User: The target is a winged helix-turn-helix domain-containing protein from Bacteroidales.

Target sequence: MFNMEIIKQNSRRVYDLMKQMYRYTFKELEQATSLDSTDLCLALIELQREGRLEYGKNETGIYYARA

Starting antibody Fv, numbered sequentially along each chain: VH: QVQLVQSGAEVKKPGASVKVSCKASGYSFLFHLMHWVRQAPGQGLEWMGRIYPLFGTTKYAPRLQDRVTMTRDTSTSTVYMELSSLRSEDTAVYYCARLRVLEKNYWGQGTTVTVSS VL: DVVMTQSPLSLPVTLGQPASISCKSSQSPLDEDADSRINWFQQRPGQSPRRLIYWISKRDSGVPDRFSGSGSGTDFTLKISRVEAEDVGVYYCMQRGVLLVTFGQGTRLEIK

Computed backbone of the complex, before any changes:
Amino acid sequence: MFNMEIIKQNSRRVYDLMKQMYRYTFKELEQATSLDSTDLCLALIELQREGRLEYGKNETGIYYARA
Amino acid sequence: QVQLVQSGAEVKKPGASVKVSCKASGYSFLFHLMHWVRQAPGQGLEWMGRIYPLFGTTKYAPRLQDRVTMTRDTSTSTVYMELSSLRSEDTAVYYCARLRVLEKNYWGQGTTVTVSS
Amino acid sequence: DVVMTQSPLSLPVTLGQPASISCKSSQSPLDEDADSRINWFQQRPGQSPRRLIYWISKRDSGVPDRFSGSGSGTDFTLKISRVEAEDVGVYYCMQRGVLLVTFGQGTRLEIK
Repeated sequence: MFNMEIIKQNSRRVYDLMKQMYRYTFKELEQATSLDSTDLCLALIELQREGRLEYGKNETGIYYARA
Repeated sequence: QVQLVQSGAEVKKPGASVKVSCKASGYSFLFHLMHWVRQAPGQGLEWMGRIYPLFGTTKYAPRLQDRVTMTRDTSTSTVYMELSSLRSEDTAVYYCARLRVLEKNYWGQGTTVTVSS
Repeated sequence: DVVMTQSPLSLPVTLGQPASISCKSSQSPLDEDADSRINWFQQRPGQSPRRLIYWISKRDSGVPDRFSGSGSGTDFTLKISRVEAEDVGVYYCMQRGVLLVTFGQGTRLEIK
């Protein structure tokens, strides 16, 4: 059972940490937030659903950025 | 390569509805917002709204929210914009666009919708 | 709603001379993100819009360095250091708020 309030709290924490114009890897976000992989995944999906996040692929792999 | 291919021109009478399609290819359709922007003849660009294809969630410009509906078909990588209760001032070119911050933007070729008696 | 106001709306320029376009955003009590994501678009006659500048001052790939963006707060500027014939068209500023997008009215650039 997942808790939407926790997911929303984590999504805000992730979003507020991210700097504009910066590309983040999943690992960088894990380290910066101390969220485990499941909680970080759910937070990133919520941000994407809200239209606040974009991701892409560059030479170093998949990145996440504020939309 | 990213491509956005829109449906063809439409002529409608006042009070009718129009549904414009935008077929996407060359990228992960589900995970990127698709925007709709229109441009009346001789006028500027007007943002209509956007859809997130994975969830089908939308945000619409407040001026249009009572008349616009955006949907998608995930099996064909296609988004749709439907505008109801058409008026002559809805005559415009309608664009779909993938608007990204850190990556290149792509626009469909535009769909001319003419509303006349 | 955020309103983006461009000036001038019509800008005749002699080839080779600089051009400057202003864009001012209103403030909204509904609070946009602190990050004003100002973009500039060019629309040549008969074409779809093309992004020139994103996040106030970053040039998109393939955009000539004669285009530059600047600004802060509510006041933003697009400059063309030396106008060329291919620069004819309409220029729009765009603000991307939290979940909404607003275009300015457009500035028509013409060669005298």

Every structure and outcome here is a computed prediction, not a lab measurement.

The first mutant is heavy-chain F31->W/L33->N with light-chain R96->K. F31 rests on target Y55, L33 on target G51, and R96 grazes target A67. Tell me if this compromises binding.

Advisor: Yes, predicted binding is compromised. No reliable pose emerges to explain why, though making the nonpolar contact with target G51 polar may contribute.

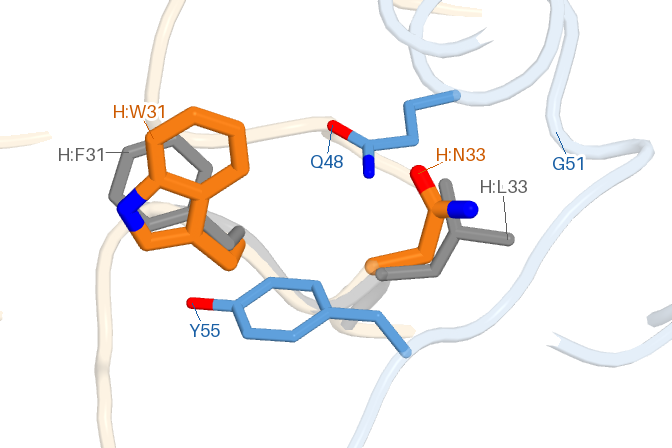
Heavy-chain F31->W/L33->N by target Q48, G51 and Y55, with old side chains gray, new ones orange and target residues blue. Dashes in these pictures mark polar contacts in a single prediction; a bond that most other predictions lack is treated as absent in the text.

User: I only have budget for mutants that improve binding. Does heavy-chain S28->I/E103->M with light-chain R37->E qualify? S28 has no steady contact, E103 hydrogen-bonds to target Y63, and R37 bonds to the target's A67 backbone, near R66.

Advisor: It doesn't; predicted binding falls sharply. There is no trustworthy pose, but removing two hydrogen-bonding side chains may outweigh any relief of repulsion from target R66.

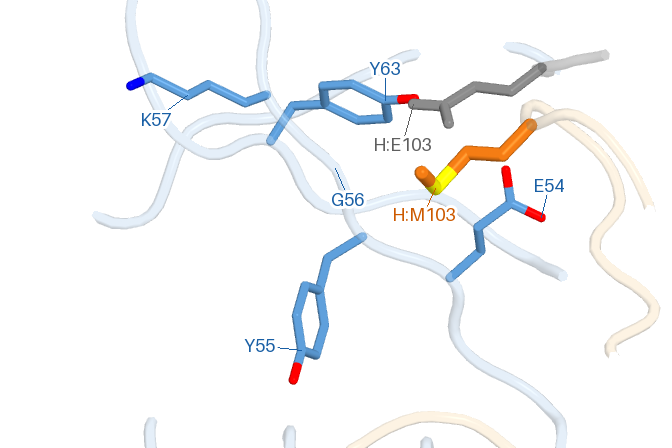
Heavy-chain E103->M by target E54, K57 and Y63.

User: Is heavy-chain F31->V with light-chain R96->I, changing the residues beside target Y55 and A67, tolerated without loss of affinity?

Advisor: No, much of the predicted affinity is lost, and the antibody cannot be placed confidently. Valine may be too short to reach target Y55, though its effect isn't isolated.

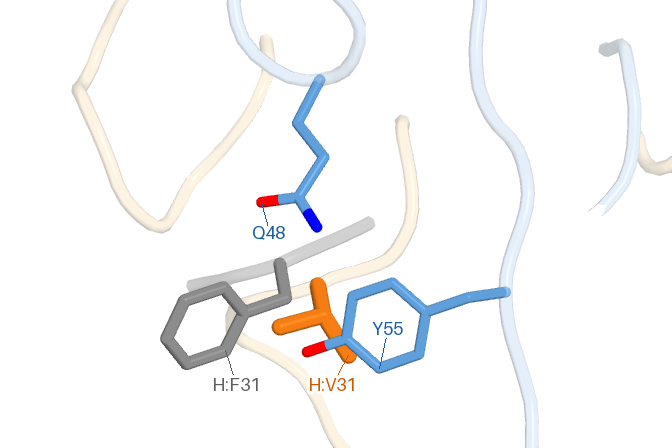
Heavy-chain F31->V by target Q48 and Y55.

User: Take heavy-chain L102->F with light-chain W55->N/V98->Y. L102 lies against target Y22, R23 and A65 and backbone-bonds to E54; W55 touches target M21, and V98 grazes target R52. True or false: this would outperform the starting design.

Advisor: True, it is predicted to, and becomes the best design so far. F102 adds target M21 to its packing, though its backbone bond isn't seen here. N55 still touches M21, and Y98 lies against and hydrogen-bonds to target R52. The new rings plausibly cover more surface, but the mutations share the credit.

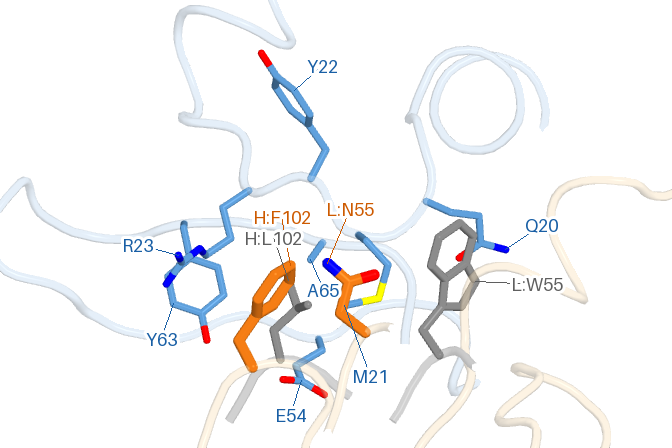
Heavy-chain L102->F and light-chain W55->N by target M21, Y22, R23 and A65.

User: If heavy-chain F31->W and light-chain S36->N were added to that design, would it lose grip? F31 contacts target Y55, and S36 skims target Q20 and M21.

Advisor: No, its modelled grip stays about the same, so neither is kept. W31 spans target Q48 and Y55, but heavy-chain F55 leaves Q48, perhaps cancelling the gain. N36 makes no lasting contact.

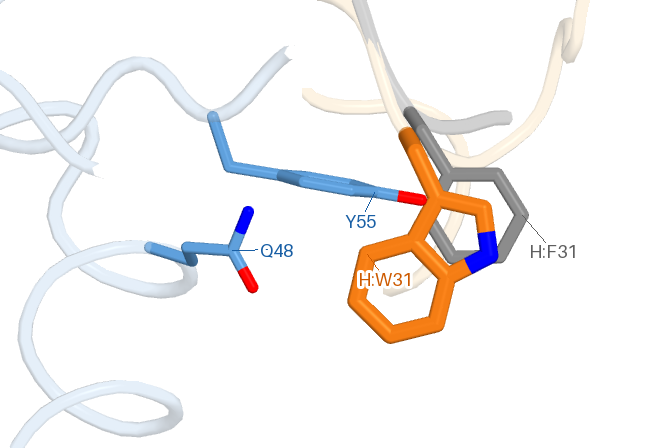
Heavy-chain F31->W by target Q48 and Y55.

User: Tell me if heavy-chain T57->I with light-chain S36->T/R37->E compromises binding. T57 hydrogen-bonds to the target's R49 backbone. S36 skims target Q20 and M21, while R37 now rests on both and bonds to Q20 and the A67 backbone.

Advisor: Yes, predicted binding suffers badly, with no dependable pose. Both mutants carrying R37->E have fallen steeply, casting suspicion on the charge reversal, although isoleucine also removes T57's hydroxyl.

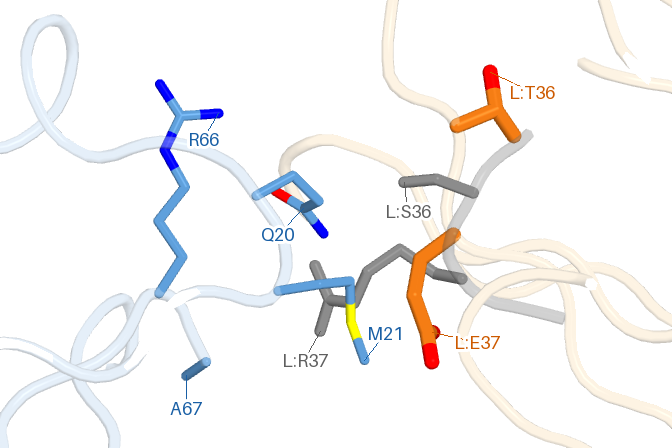
Light-chain S36->T/R37->E by target Q20, M21, R66 and A67.

User: Does heavy-chain L33->M/R100->A earn a place in my budget? L33 grazes target G51 and A67; R100 forms a salt bridge with target E54 and bonds to the Y55 backbone.

Advisor: It doesn't; computed binding is flat. M33 settles on target G51, A100 hardly reaches target E54, and heavy-chain E103 loses its bond to target Y63. Either the salt bridge matters little or methionine's packing compensates.

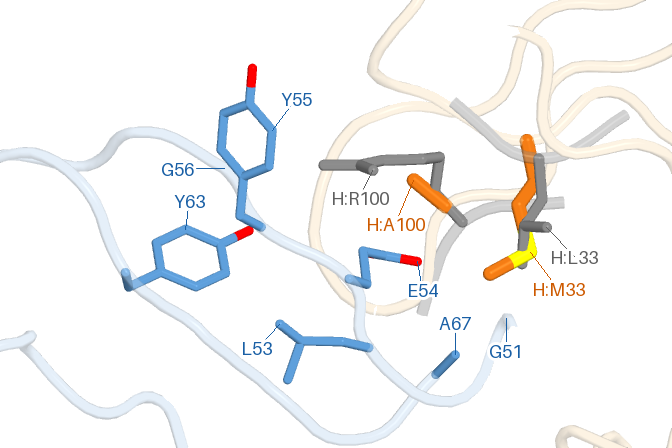
Heavy-chain L33->M/R100->A by target G51, E54, Y55 and Y63.

User: Is heavy-chain L33->W/L99->D tolerated without loss of affinity? L33 only brushes target G51 and A67, and L99 has no steady contact.

Advisor: No, predicted affinity drops. W33 reaches target G51 and D99 makes no steady contact, while heavy-chain R50, F102 and E103 lose interactions with target E50, Y22 and Y63, respectively. The added bulk or charge may disturb neighbouring loops.

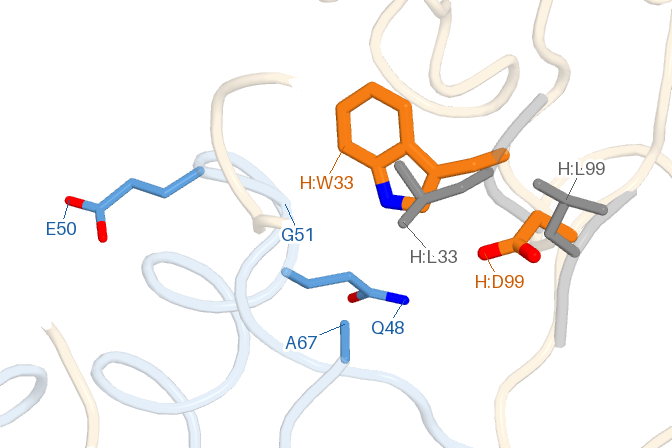
Heavy-chain L33->W/L99->D with target E50, G51 and A67.

User: True or false: heavy-chain F31->W/L33->N with light-chain R37->Y would outperform the best design so far. F31 meets target Y55, L33 grazes target G51 and A67, and R37 bonds to target Q20 and A67.

Advisor: False, it is expected to underperform. W31 adds target Q48, and N33 bonds to the target's G51 backbone. Y37 lies on target Q20 and M21 without arginine's hydrogen bonds, and light-chain Y98 loses its bond to target R52. Those losses may outweigh the gains.

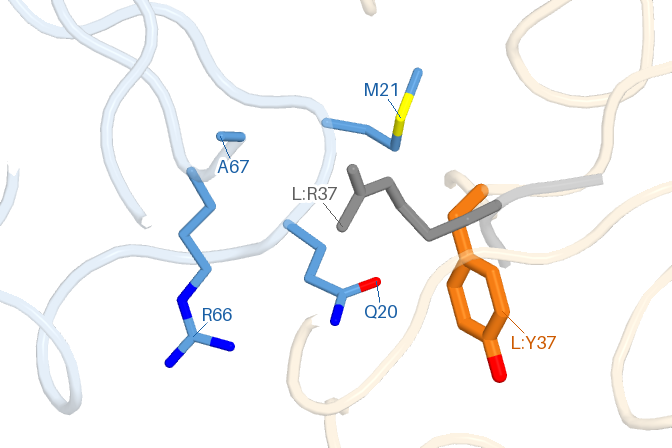
Light-chain R37->Y by target Q20, M21, R66 and A67.

User: Would heavy-chain F31->W/R50->F/Y52->H loosen the grip? F31 touches target Y55, and R50 bonds to the target's E50 backbone. Y52 lies along target Q48 and R49, hydrogen-bonding to Q48.

Advisor: No, the predicted grip tightens, making this the best design so far. W31 covers target Q48 and Y55, H52 bonds to the Q48 backbone, and F50 and heavy-chain L33 both rest on target G51. Glycine leaves its backbone accessible, which may suit a flat ring. Since F31->W earlier came with a tie, the other mutations probably contribute.

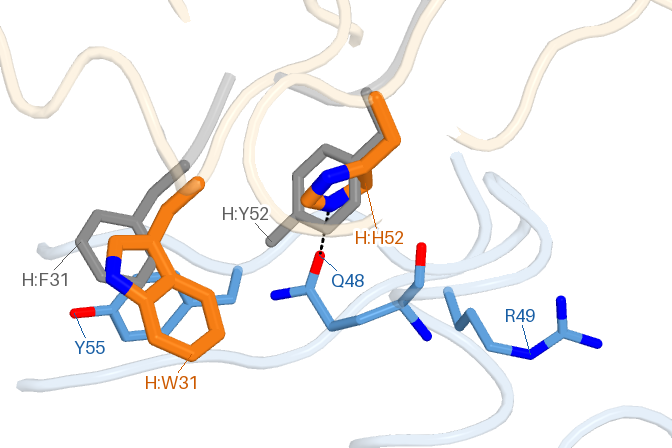
Heavy-chain F31->W/Y52->H by target Q48, R49 and Y55.

User: Tell me if adding heavy-chain V101->N and light-chain R96->K compromises binding. V101 contacts target M21, E54 and A67, with a backbone bond to E54; R96 now leans on target A67.

Advisor: It doesn't; predicted binding strengthens, and both carry forward. N101 keeps the target M21 contact and E54 bond and adds a bond to the R66 backbone. K96 only grazes target A67, while heavy-chain R100 gains a bond to target Y63. An amide may suit this exposed backbone better than valine, though neither mutation is isolated.

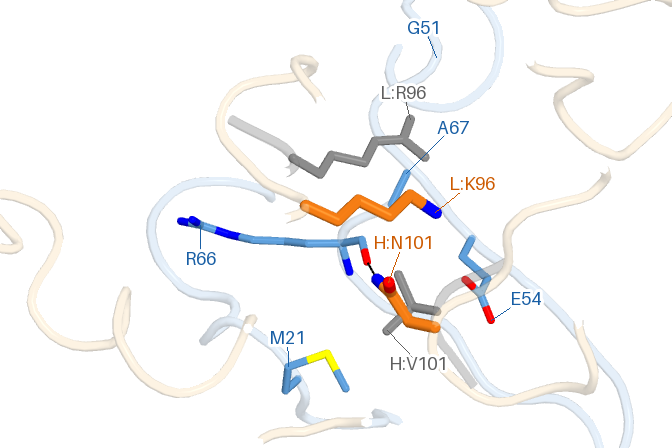
Heavy-chain V101->N and light-chain R96->K by target M21, E54, R66 and A67.

User: Does heavy-chain H52->F/R100->S with light-chain D33->W qualify for my budget? H52 bonds to target Q48, R100 to target E54, Y55 and Y63, and D33 brushes target Q20.

Advisor: It doesn't; computed binding goes down. F52 touches target Q48 and Y55, S100 bonds to target E54, and W33 reaches target S11, R12, Y15, L47 and R52. The pose shifts, however, and heavy-chain L33 and F50 leave target G51. The new patch seems to come at the established one's expense.

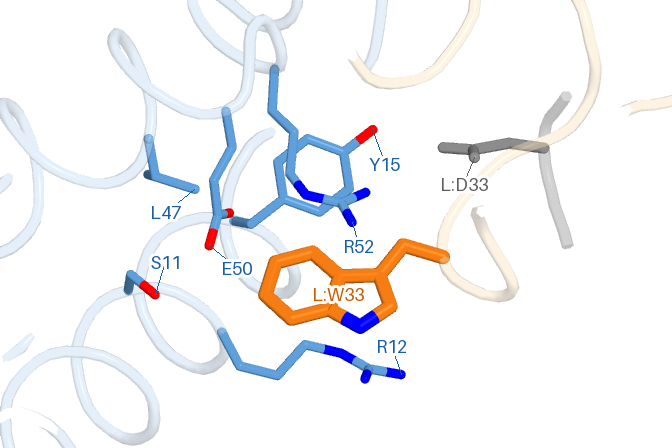
Light-chain D33->W by target S11, R12, Y15, L47 and R52, with the old binder laid onto the new pose.

User: Is heavy-chain H52->N/N101->S with light-chain S36->N tolerated? H52 bonds to target Q48, N101 to target E54 and R66, and S36 has no stable contact.

Advisor: No, modelled affinity is reduced. N52 bonds to the target's Q48 backbone, S101 trades target R66 for another bond to E54, and N36 stays unengaged. Light-chain Y98 regains target R52, but heavy-chain R100 and E103 lose their bonds to target Y63, suggesting a less securely anchored loop.

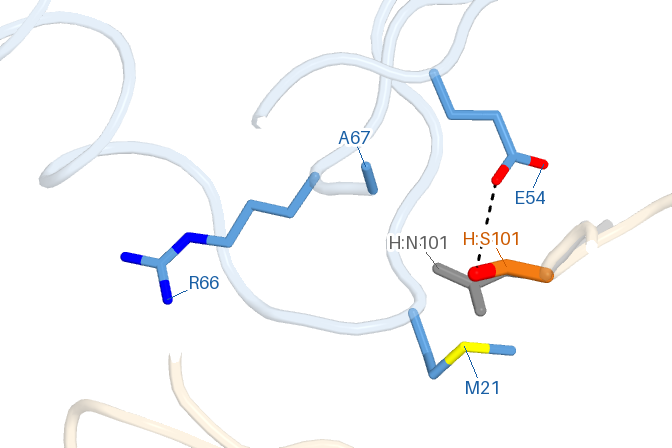
Heavy-chain N101->S by target M21, E54 and R66.

User: True or false: heavy-chain H52->N with light-chain E32->D/Y98->V would beat the best design so far. Of these, only H52 has a steady contact, with target Q48.

Advisor: False, it is predicted to underperform. N52 again bonds to the Q48 backbone, D32 stays unengaged, and V98 skims target Y15 and R52. Heavy-chain R100 again loses its bond to target Y63. The shared H52->N is the likeliest cause, though unproven.

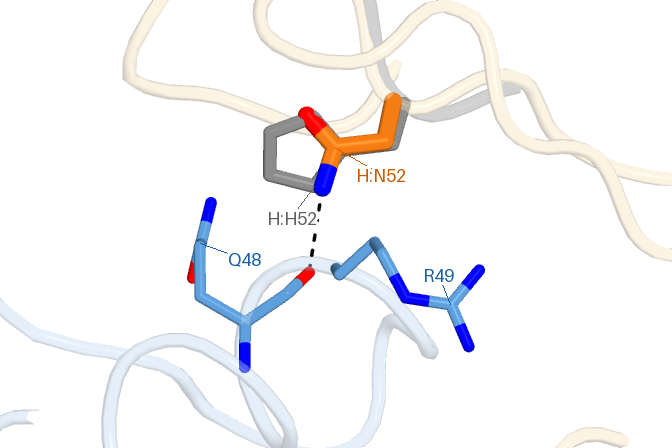
Heavy-chain H52->N by target Q48 and R49.

User: Would the antibody lose grip with heavy-chain L33->F and light-chain S36->M/R37->Y? L33 sits on target G51, S36 has no steady partner, and R37 touches target Q20.

Advisor: Yes, its predicted grip loosens greatly. F33 covers target G51 and A67, Y37 touches target M21, and M36 stays unengaged. Heavy-chain F50 loses target G51, and heavy-chain F102 loses a backbone bond to target E54. F33 may crowd out F50, though R37->Y also appeared in an earlier decline.

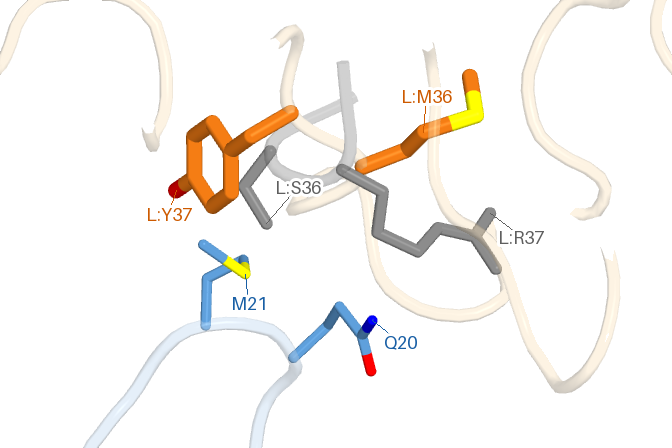
Light-chain S36->M/R37->Y by target Q20 and M21.

User: Tell me if heavy-chain H52->N/T57->V/F102->H compromises binding. H52 bonds to target Q48 and T57 to the target's R49 backbone; F102 nestles among target M21, Y22, R23, Y63 and A65.

Advisor: Yes, predicted binding is severely compromised. N52 bonds to the target's Q48 and R49 backbones, while V57 touches R49 without bonding. H102 bonds to target R23 but gives up Y22 and A65. A smaller, polar ring probably fills this pocket poorly, though all three mutations may contribute.

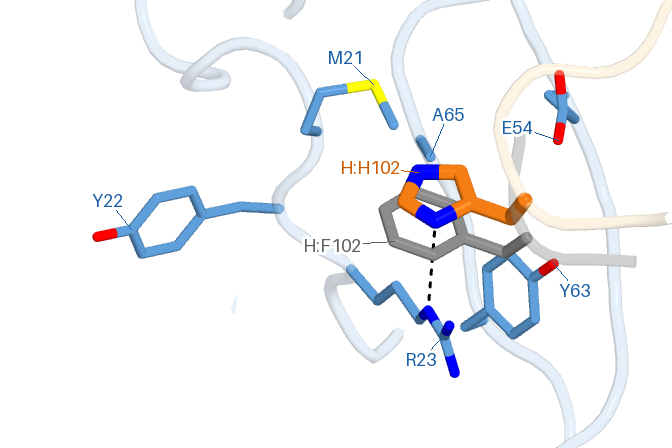
Heavy-chain F102->H by target M21, Y22, R23, Y63 and A65.

User: Does heavy-chain W31->F/E103->D with light-chain L99->D merit my budget? W31 covers target Q48 and Y55, E103 bonds to target Y63, and L99 rests on target R52.

Advisor: It doesn't; predicted binding is flat. F31 keeps only target Y55, and D103 merely grazes target E54. D99 forms a salt bridge with target R52, and light-chain Y98 engages target Y15 and R52, plausibly offsetting those losses.

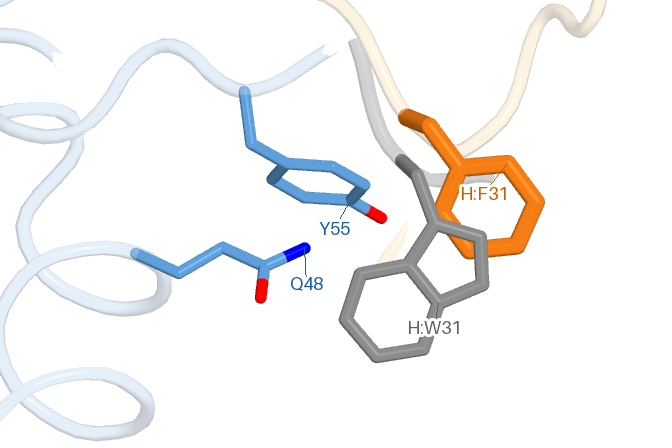
Heavy-chain W31->F by target Q48 and Y55.

User: Which design is best overall?

Advisor: The one carrying heavy-chain F31->W/R50->F/Y52->H/V101->N/L102->F and light-chain W55->N/R96->K/V98->Y. It is predicted to bind far better than the start, with moderate confidence in its interface.

Final sequence: VH: QVQLVQSGAEVKKPGASVKVSCKASGYSFLWHLMHWVRQAPGQGLEWMGFIHPLFGTTKYAPRLQDRVTMTRDTSTSTVYMELSSLRSEDTAVYYCARLRNFEKNYWGQGTTVTVSS VL: DVVMTQSPLSLPVTLGQPASISCKSSQSPLDEDADSRINWFQQRPGQSPRRLIYNISKRDSGVPDRFSGSGSGTDFTLKISRVEAEDVGVYYCMQKGYLLVTFGQGTRLEIK

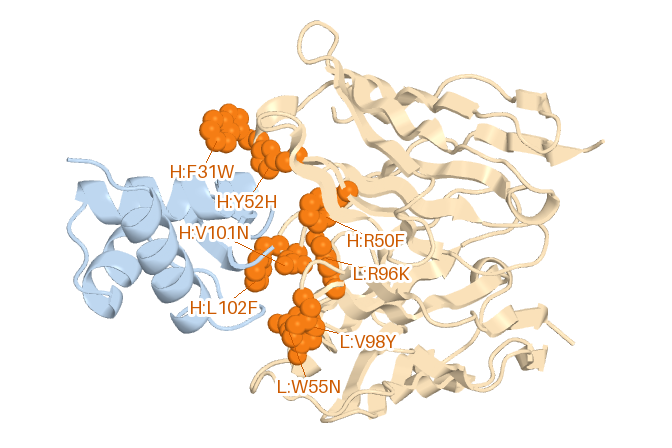
The whole final complex, with the target pale blue, the binder pale orange and side chains that differ from the start as orange spheres.

User: What does this target want from a binder?

Advisor: The predictions favor two heavy-chain patches, although grouped mutations leave individual roles inferred. In one, F102 puts a nonpolar ring among target M21, Y22, R23, Y63 and A65, while N101 hydrogen-bonds to the target's strands at E54 and R66. In the other, an aromatic residue at 31 covers target Y55, F50 and a medium-sized nonpolar residue at 33 share target G51, and H52 and T57 hydrogen-bond to target Q48 and R49.

The predictions also favor keeping light-chain R37 near target Q20. Heavy-chain R100 and E103 appear replaceable when other contacts compensate. Avoid glutamate or tyrosine at light-chain 37, and on the heavy chain avoid aromatics or asparagine at 33, asparagine at 52 and histidine at 102. Be wary, too, of bulky additions that reach new surface while pulling the antibody off target G51.